The target was a Lactamase_B domain-containing protein from Rhabditida, of which the sequence used may represent a single domain. Its binding site comprised a strand available for backbone pairing, the loop following it, and an adjoining surface of aliphatic and aromatic side chains.

Target sequence: MITKLIFRQLFEPVSCTYTYLLGCPVSRKSIIIDPVLETVERDAKLIKELNLDPIYGANTHIHADHITGTGELKRIFPQMLSVLSKHADGHADVRVDDREILKFGNKNLEVRTTPGHTNVISTDL

Starting sequence of the 67-residue minibinder: MDILLILVLPDDAEALIYGNILVFYDEDDGRLYYTTDLDNPVVIEDDIDSDEAREEIERIVDEIRRQ

Predicted structure:
């Protein structure tokens, strides 16, 4: 039995947005990160095909030029709660701040916040 | 204010997800990888343990915050 994280990186080429699907392989509880409205059907299909139970839909920042897929995913998966930073505008079922933990099965997603937004992530690594 | 997401696993790898940036540690080979797409990761640290990987991810988070 694989005990490692279920992990999918999904790309929307028009907005150049990455959506991440993270799942606990034991409990099947999952989180989707930065879903995009245009690809909700793709995302929902993948979640169902992987037999995952999505409990959180998180958005890491507010996109000025597209609508998130979180609202539509909540209609498809009514157990899913939306997640935003306590400091972000908009509506969410769950608000999180720096160092808070979102649990999904035996996996943890730790939140970190950043002050302000850079347009392009060009970090010197 | 944006959220940076660090994935903390109970017994193994660290990962940082932010926009198109993915940094992840693979405990099987002791390497920290950077990529904007999973098919083409680049090794940025070699021969490290998960504690050292966490420390490096924290340095990357601090760097992002300074920009």

All structures and effects described here were computed, and none was measured experimentally.

In the starting design, the binder's first strand paired with target Asn108, Glu110 and Arg112, while binder Ile3, Leu5 and Leu7 lay against a largely hydrophobic surface that included target Leu109 and Val111. Binder Ile17 and Leu22 met target Phe7, and the binder's helix formed salt bridges nearby. Each mutant was built on and compared with the parent sequence, meaning the best design at that point. Below, residues belong to the binder unless assigned to the target.

A15L with R65Q was predicted to improve binding. Ala15 had made no stable contact, whereas the longer leucine reached target Phe7, plausibly extending the hydrophobic interface. On the helix, Gln65 replaced the arginine's salt bridge to target Asp98 with a hydrogen bond and kept the bond to the backbone of target Thr113. Their separate contributions were unresolved, and both substitutions entered the parent sequence.

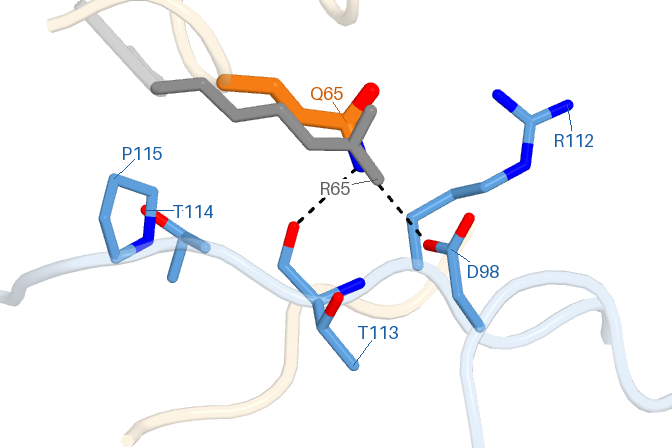
R65Q beside target Asp98 and Thr113, with the old side chain in gray, the new in orange and target residues in blue. The close-ups each come from a single predicted structure, whose polar contacts are dashed; some don't hold up in repeat predictions, and the text doesn't count them.

The mutant carrying L15V and T36V was predicted to impair binding. The shorter valine at position 15, in the second strand, only grazed target Phe7. Loop residue Val36 gained contact with target Tyr18 and a backbone hydrogen bond to target Gln9, but these apparently did not compensate for poorer coverage of the phenylalanine ring.

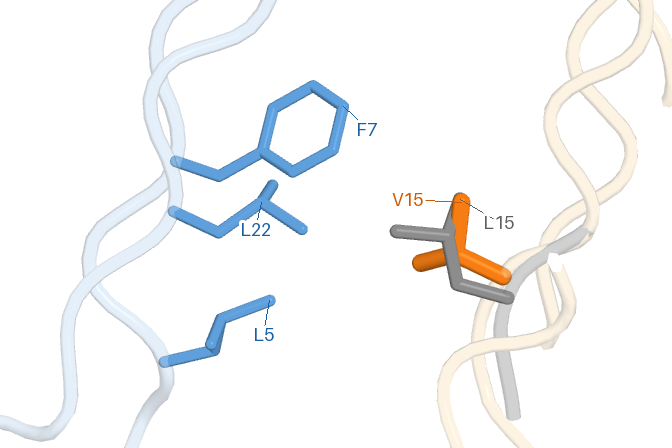
L15V near target Leu5, Phe7 and Leu22.

L4I and I21L together were predicted to be neutral. Ile4 preserved the first strand's backbone pairing and packing with target Arg112 and added contact with target Thr114, while Leu21 in the third strand newly reached target Leu125. These exchanges between isomers brought no evident advantage and were not retained.

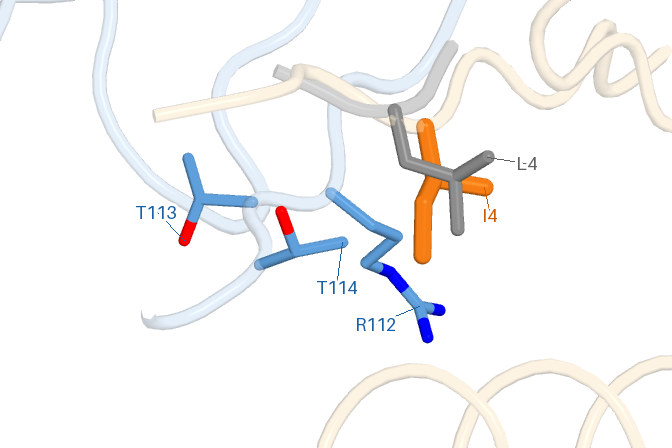
L4I alongside target Arg112, Thr113 and Thr114.

Little change in binding was predicted for D2N with I3L. Asp2 had contacted target His61 and His117 and paired with the backbone of target Thr114, whereas Asn2 made only glancing contacts. Leu3 rested on target Thr113, giving up the isoleucine's interactions with target Thr60, Ser85 and Val111. The contacts did not explain why these losses were tolerated.

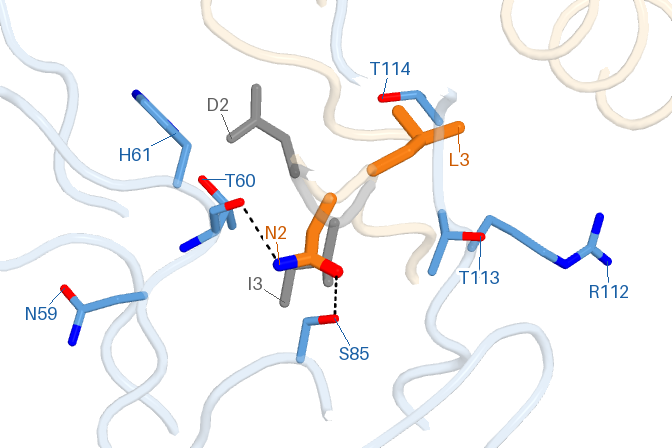
I3L and D2N among target Thr60, His61, Ser85, Thr113 and Thr114.

The combination of L9V and Y34F was also predicted to be neutral. Loop residue Leu9 had leaned on target Leu5 and Lys107, but valine scarcely reached the lysine. In the fourth strand, Phe34 lost the tyrosine's contact with target Leu125, suggesting that these interactions contributed little.

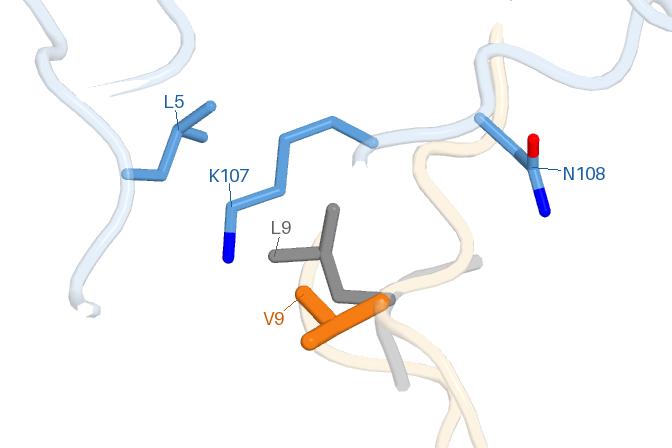
L9V with target Leu5, Lys107 and Asn108.

Introducing T36W and V61W was predicted to be strongly deleterious. Trp36 made a backbone hydrogen bond to target Gln9, and Trp61 on the helix touched target Thr114 as well as the valine's partner, target Arg112. However, the binder shifted, Asp2 lost its backbone pairing with target Thr114, and Ile3 no longer packed against target Thr60 and Val111. One or both indole rings may have been too bulky for the original arrangement.

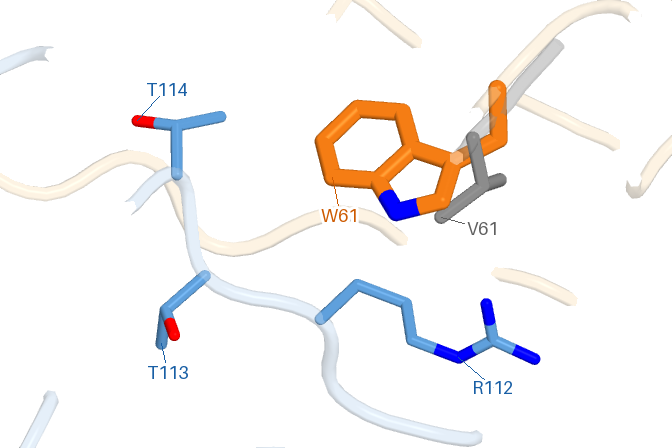
V61W next to target Arg112, Thr113 and Thr114.

Pairing D2N with Q65E was predicted to impair binding. Asn2 again made only marginal contacts, and Ile3 lost its backbone bond to target Thr60. Glu65 gave up the glutamine's hydrogen bonds and placed a negative charge beside target Asp98. Because D2N had been tolerated in an earlier mutant, repulsion between the carboxylates was the likelier cause.

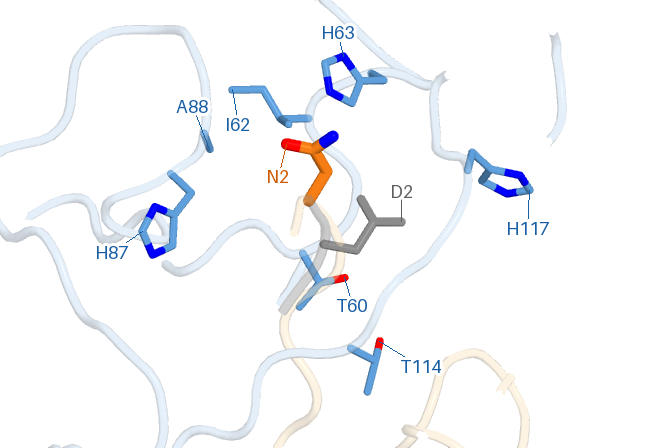
D2N amid target Thr60, His87, Ala88, Thr114 and His117.

For I17Y with G19M, the predicted effect was a severe impairment of binding. In the parent sequence, Ile17 lay against target Tyr20 and Leu22, and the backbone of loop residue Gly19 hydrogen-bonded to target Tyr20. The mutant could not be placed reliably, so its contacts were unknown. The tyrosine may have crowded this surface, or the loop may have needed the conformational freedom of glycine.

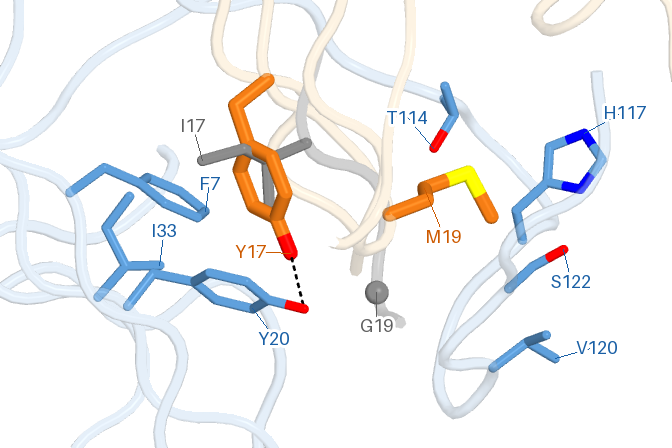
I17Y and G19M, shown with target Phe7, Tyr20, Ile33 and His117.

D2S with I44L left predicted binding essentially unchanged. Ser2 kept the backbone pairing with target Thr114 but not the aspartate's contacts with target His61 and His117. In the fifth strand, Leu44 lost the isoleucine's contact with target Leu125. Neither original side chain therefore appeared essential.

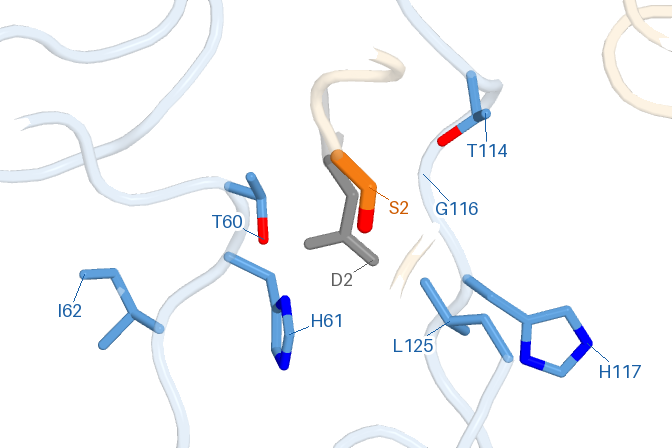
D2S near target His61, Thr114 and His117.

The D2Q and V61E mutant was predicted to be deleterious. Glu61 turned a packing contact with target Arg112 into a salt bridge, but Gln2 lost the backbone pairing with target Thr114. The binder also moved, separating Ile17 from target Leu22 and breaking the hydrogen bond between Gln65 and target Asp98. The new charge pair seemingly could not offset this wider disturbance.

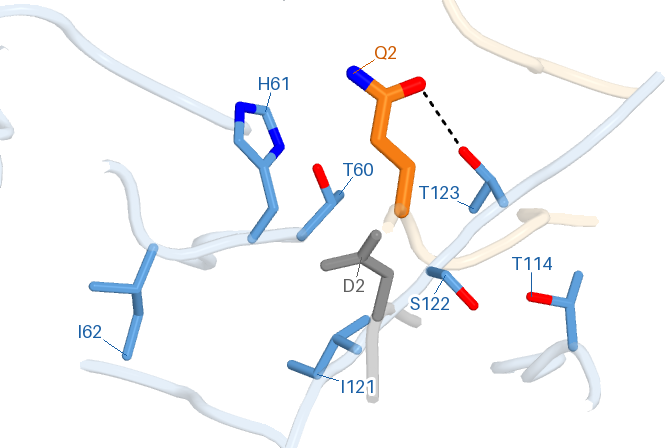
D2Q with target Thr60, His61, Thr114 and Ile121.

I6L combined with L9M was predicted to have no appreciable effect. Ile6 had paired with the backbone of target Glu110 and touched target Arg112, whereas Leu6 faced the hydrophobic target residues Ile33, Leu109 and Val111. Met9 exchanged the leucine's packing for a backbone bond to target Asn108. The first strand appeared to have rearranged, with gains and losses roughly balanced.

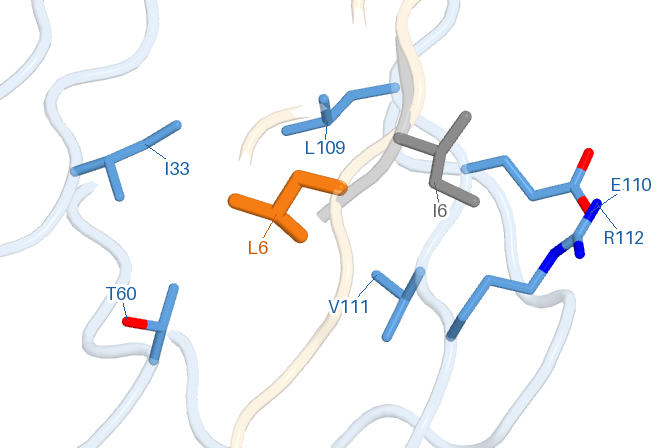
I6L among target Ile33, Leu109, Glu110, Val111 and Arg112.

The loop substitutions D12N and D37E were predicted to be neutral. Removing the charge at position 12 abolished a salt bridge to target Lys107, while residue 37 stayed at the fringe of the interface near target Gln9. Salt bridges exposed to water often contribute little, which may have applied here.

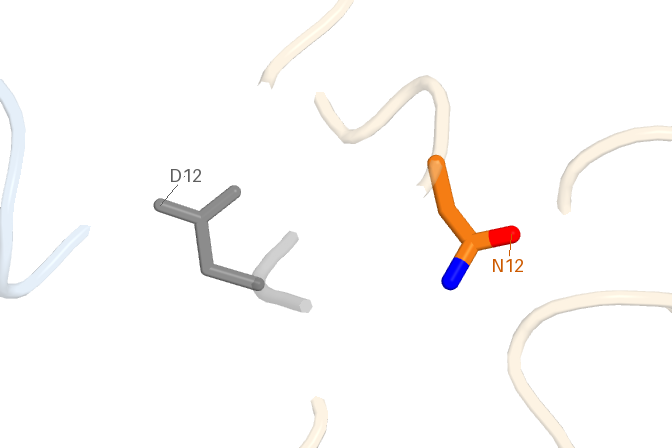
D12N, with the old binder superimposed on the new pose and no target residue near enough to draw.

With D2L and Y34I, predicted binding remained comparable to that of the parent sequence. Leu2 lacked the aspartate's hydrogen bonds and only brushed target Thr60, His61 and Thr118, and Ile34 did not maintain the contact with target Leu125. This agreed with the earlier tolerance of substitutions at both positions.

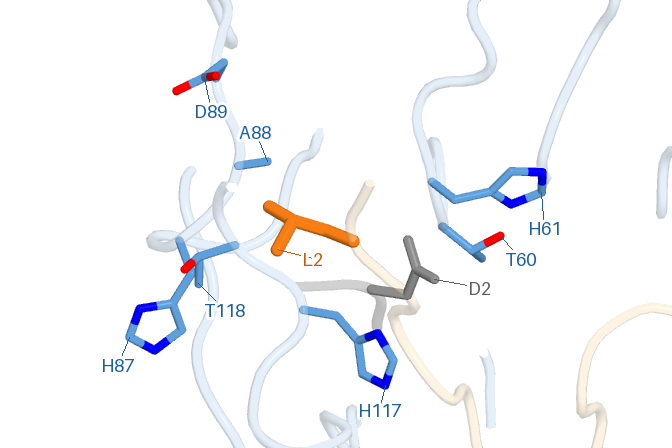
D2L near target Thr60, His61, His117 and Thr118.

D2S together with N20M was predicted to impair binding severely. Loop residue Asn20 had rested against target Tyr18, but no dependable arrangement of the mutant complex emerged. Since D2S had been tolerated alongside I44L, suspicion fell on the methionine, perhaps because this loop favored a short polar residue suited to a turn.

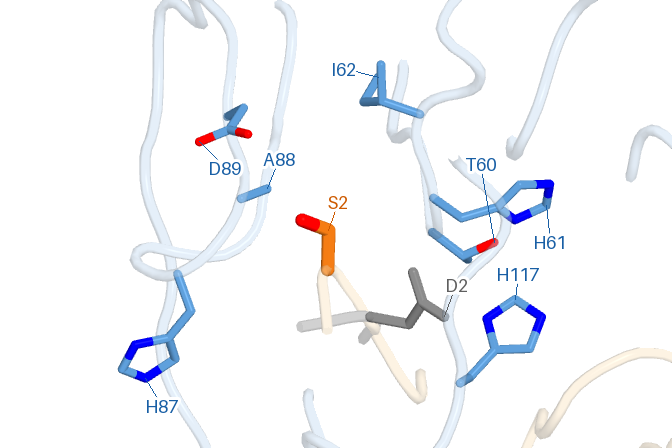
D2S, shown with target Thr60, His61, His87 and His117.

A neutral outcome was predicted for M1G with L22I. Glycine removed the N-terminal methionine's packing against target Thr113, while Ile22 in the third strand kept the leucine's contacts with target Phe7 and Tyr20. Either branched aliphatic side chain seemed adequate for this aromatic patch.

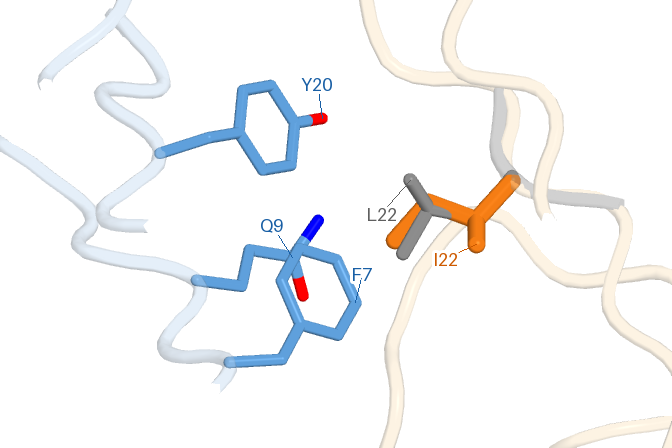
L22I beside target Phe7, Gln9 and Tyr20.

Combining N20D and Q65E was predicted to be deleterious. Asp20 still lay against target Tyr18, but Glu65 again traded hydrogen bonds for proximity to the like-charged target Asp98, and Val61 lost contact with target Arg112. The recurrence supported repulsion at position 65, although a cost from Asp20 could not be excluded.

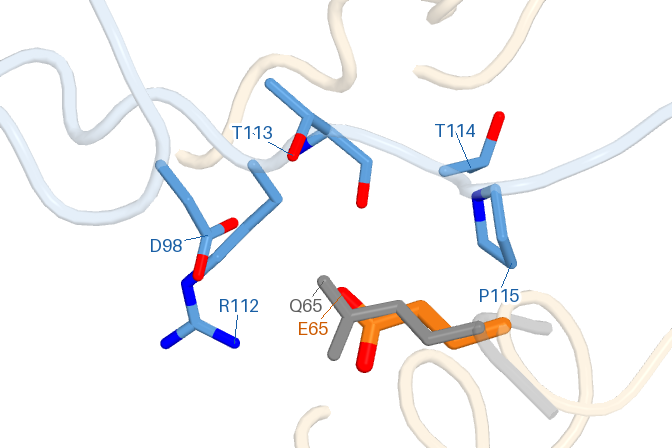
Q65E with target Asp98, Arg112 and Thr113.

The mutant bearing M1Q and L9G was predicted to be beneficial. Where Met1 had packed against target Thr113, Gln1 used its backbone to hydrogen-bond with target Thr114 and Gly116. Gly9 relinquished the contacts with target Leu5 and Lys107, while neighboring Val8 gained packing against target Asn108, and Ile3 against target Arg112. Better anchoring of the terminus or a more flexible loop may have helped the intervening strand settle. Both substitutions were retained.

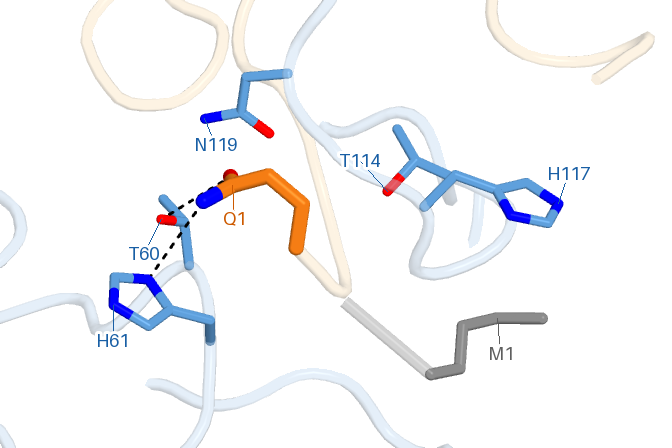
M1Q near target Thr60, Thr114 and His117, with the old binder superimposed on the new pose.

The best design overall thus carried M1Q, L9G, A15L and R65Q. It was predicted to bind far better than the starting design, and its interface was modelled with confidence.

Final sequence: QDILLILVGPDDAELLIYGNILVFYDEDDGRLYYTTDLDNPVVIEDDIDSDEAREEIERIVDEIQRQ

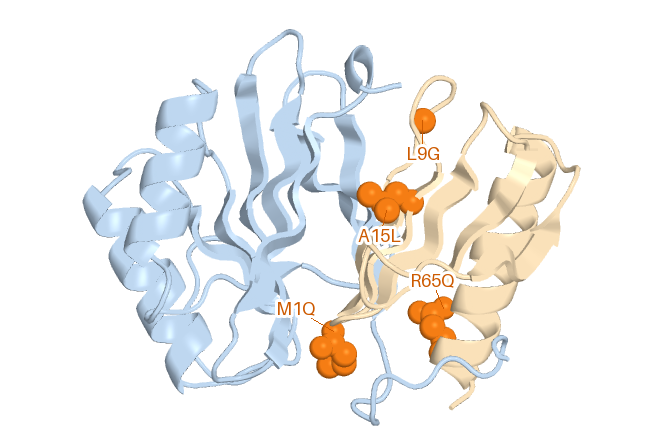
The whole final complex, with the target in pale blue, the binder in pale orange and side chains that differ from the start as orange spheres.

Overall, the predictions favored a binder whose N-terminal segment paired through its backbone with the target from Asn108 to Gly116, with aliphatic side chains at positions 3, 5 and 7 covering the surface around target Leu109 and Val111. They also favored branched hydrophobic residues at positions 15, 17 and 22 against target Phe7, Tyr20 and Leu22, with leucine apparently supplying the necessary reach at position 15. Neutral, polar glutamine suited position 65 opposite target Asp98, and Gln1 and Gly9 were favored as a pair. Positions 2, 9 and 34 accepted varied side chains.

The changes to avoid, each inferred from paired substitutions, were a negative charge at position 65, a shorter side chain at 15, tryptophans at 36 and 61, Glu61 together with Gln2, and bulkier replacements among Ile17, Gly19 and Asn20.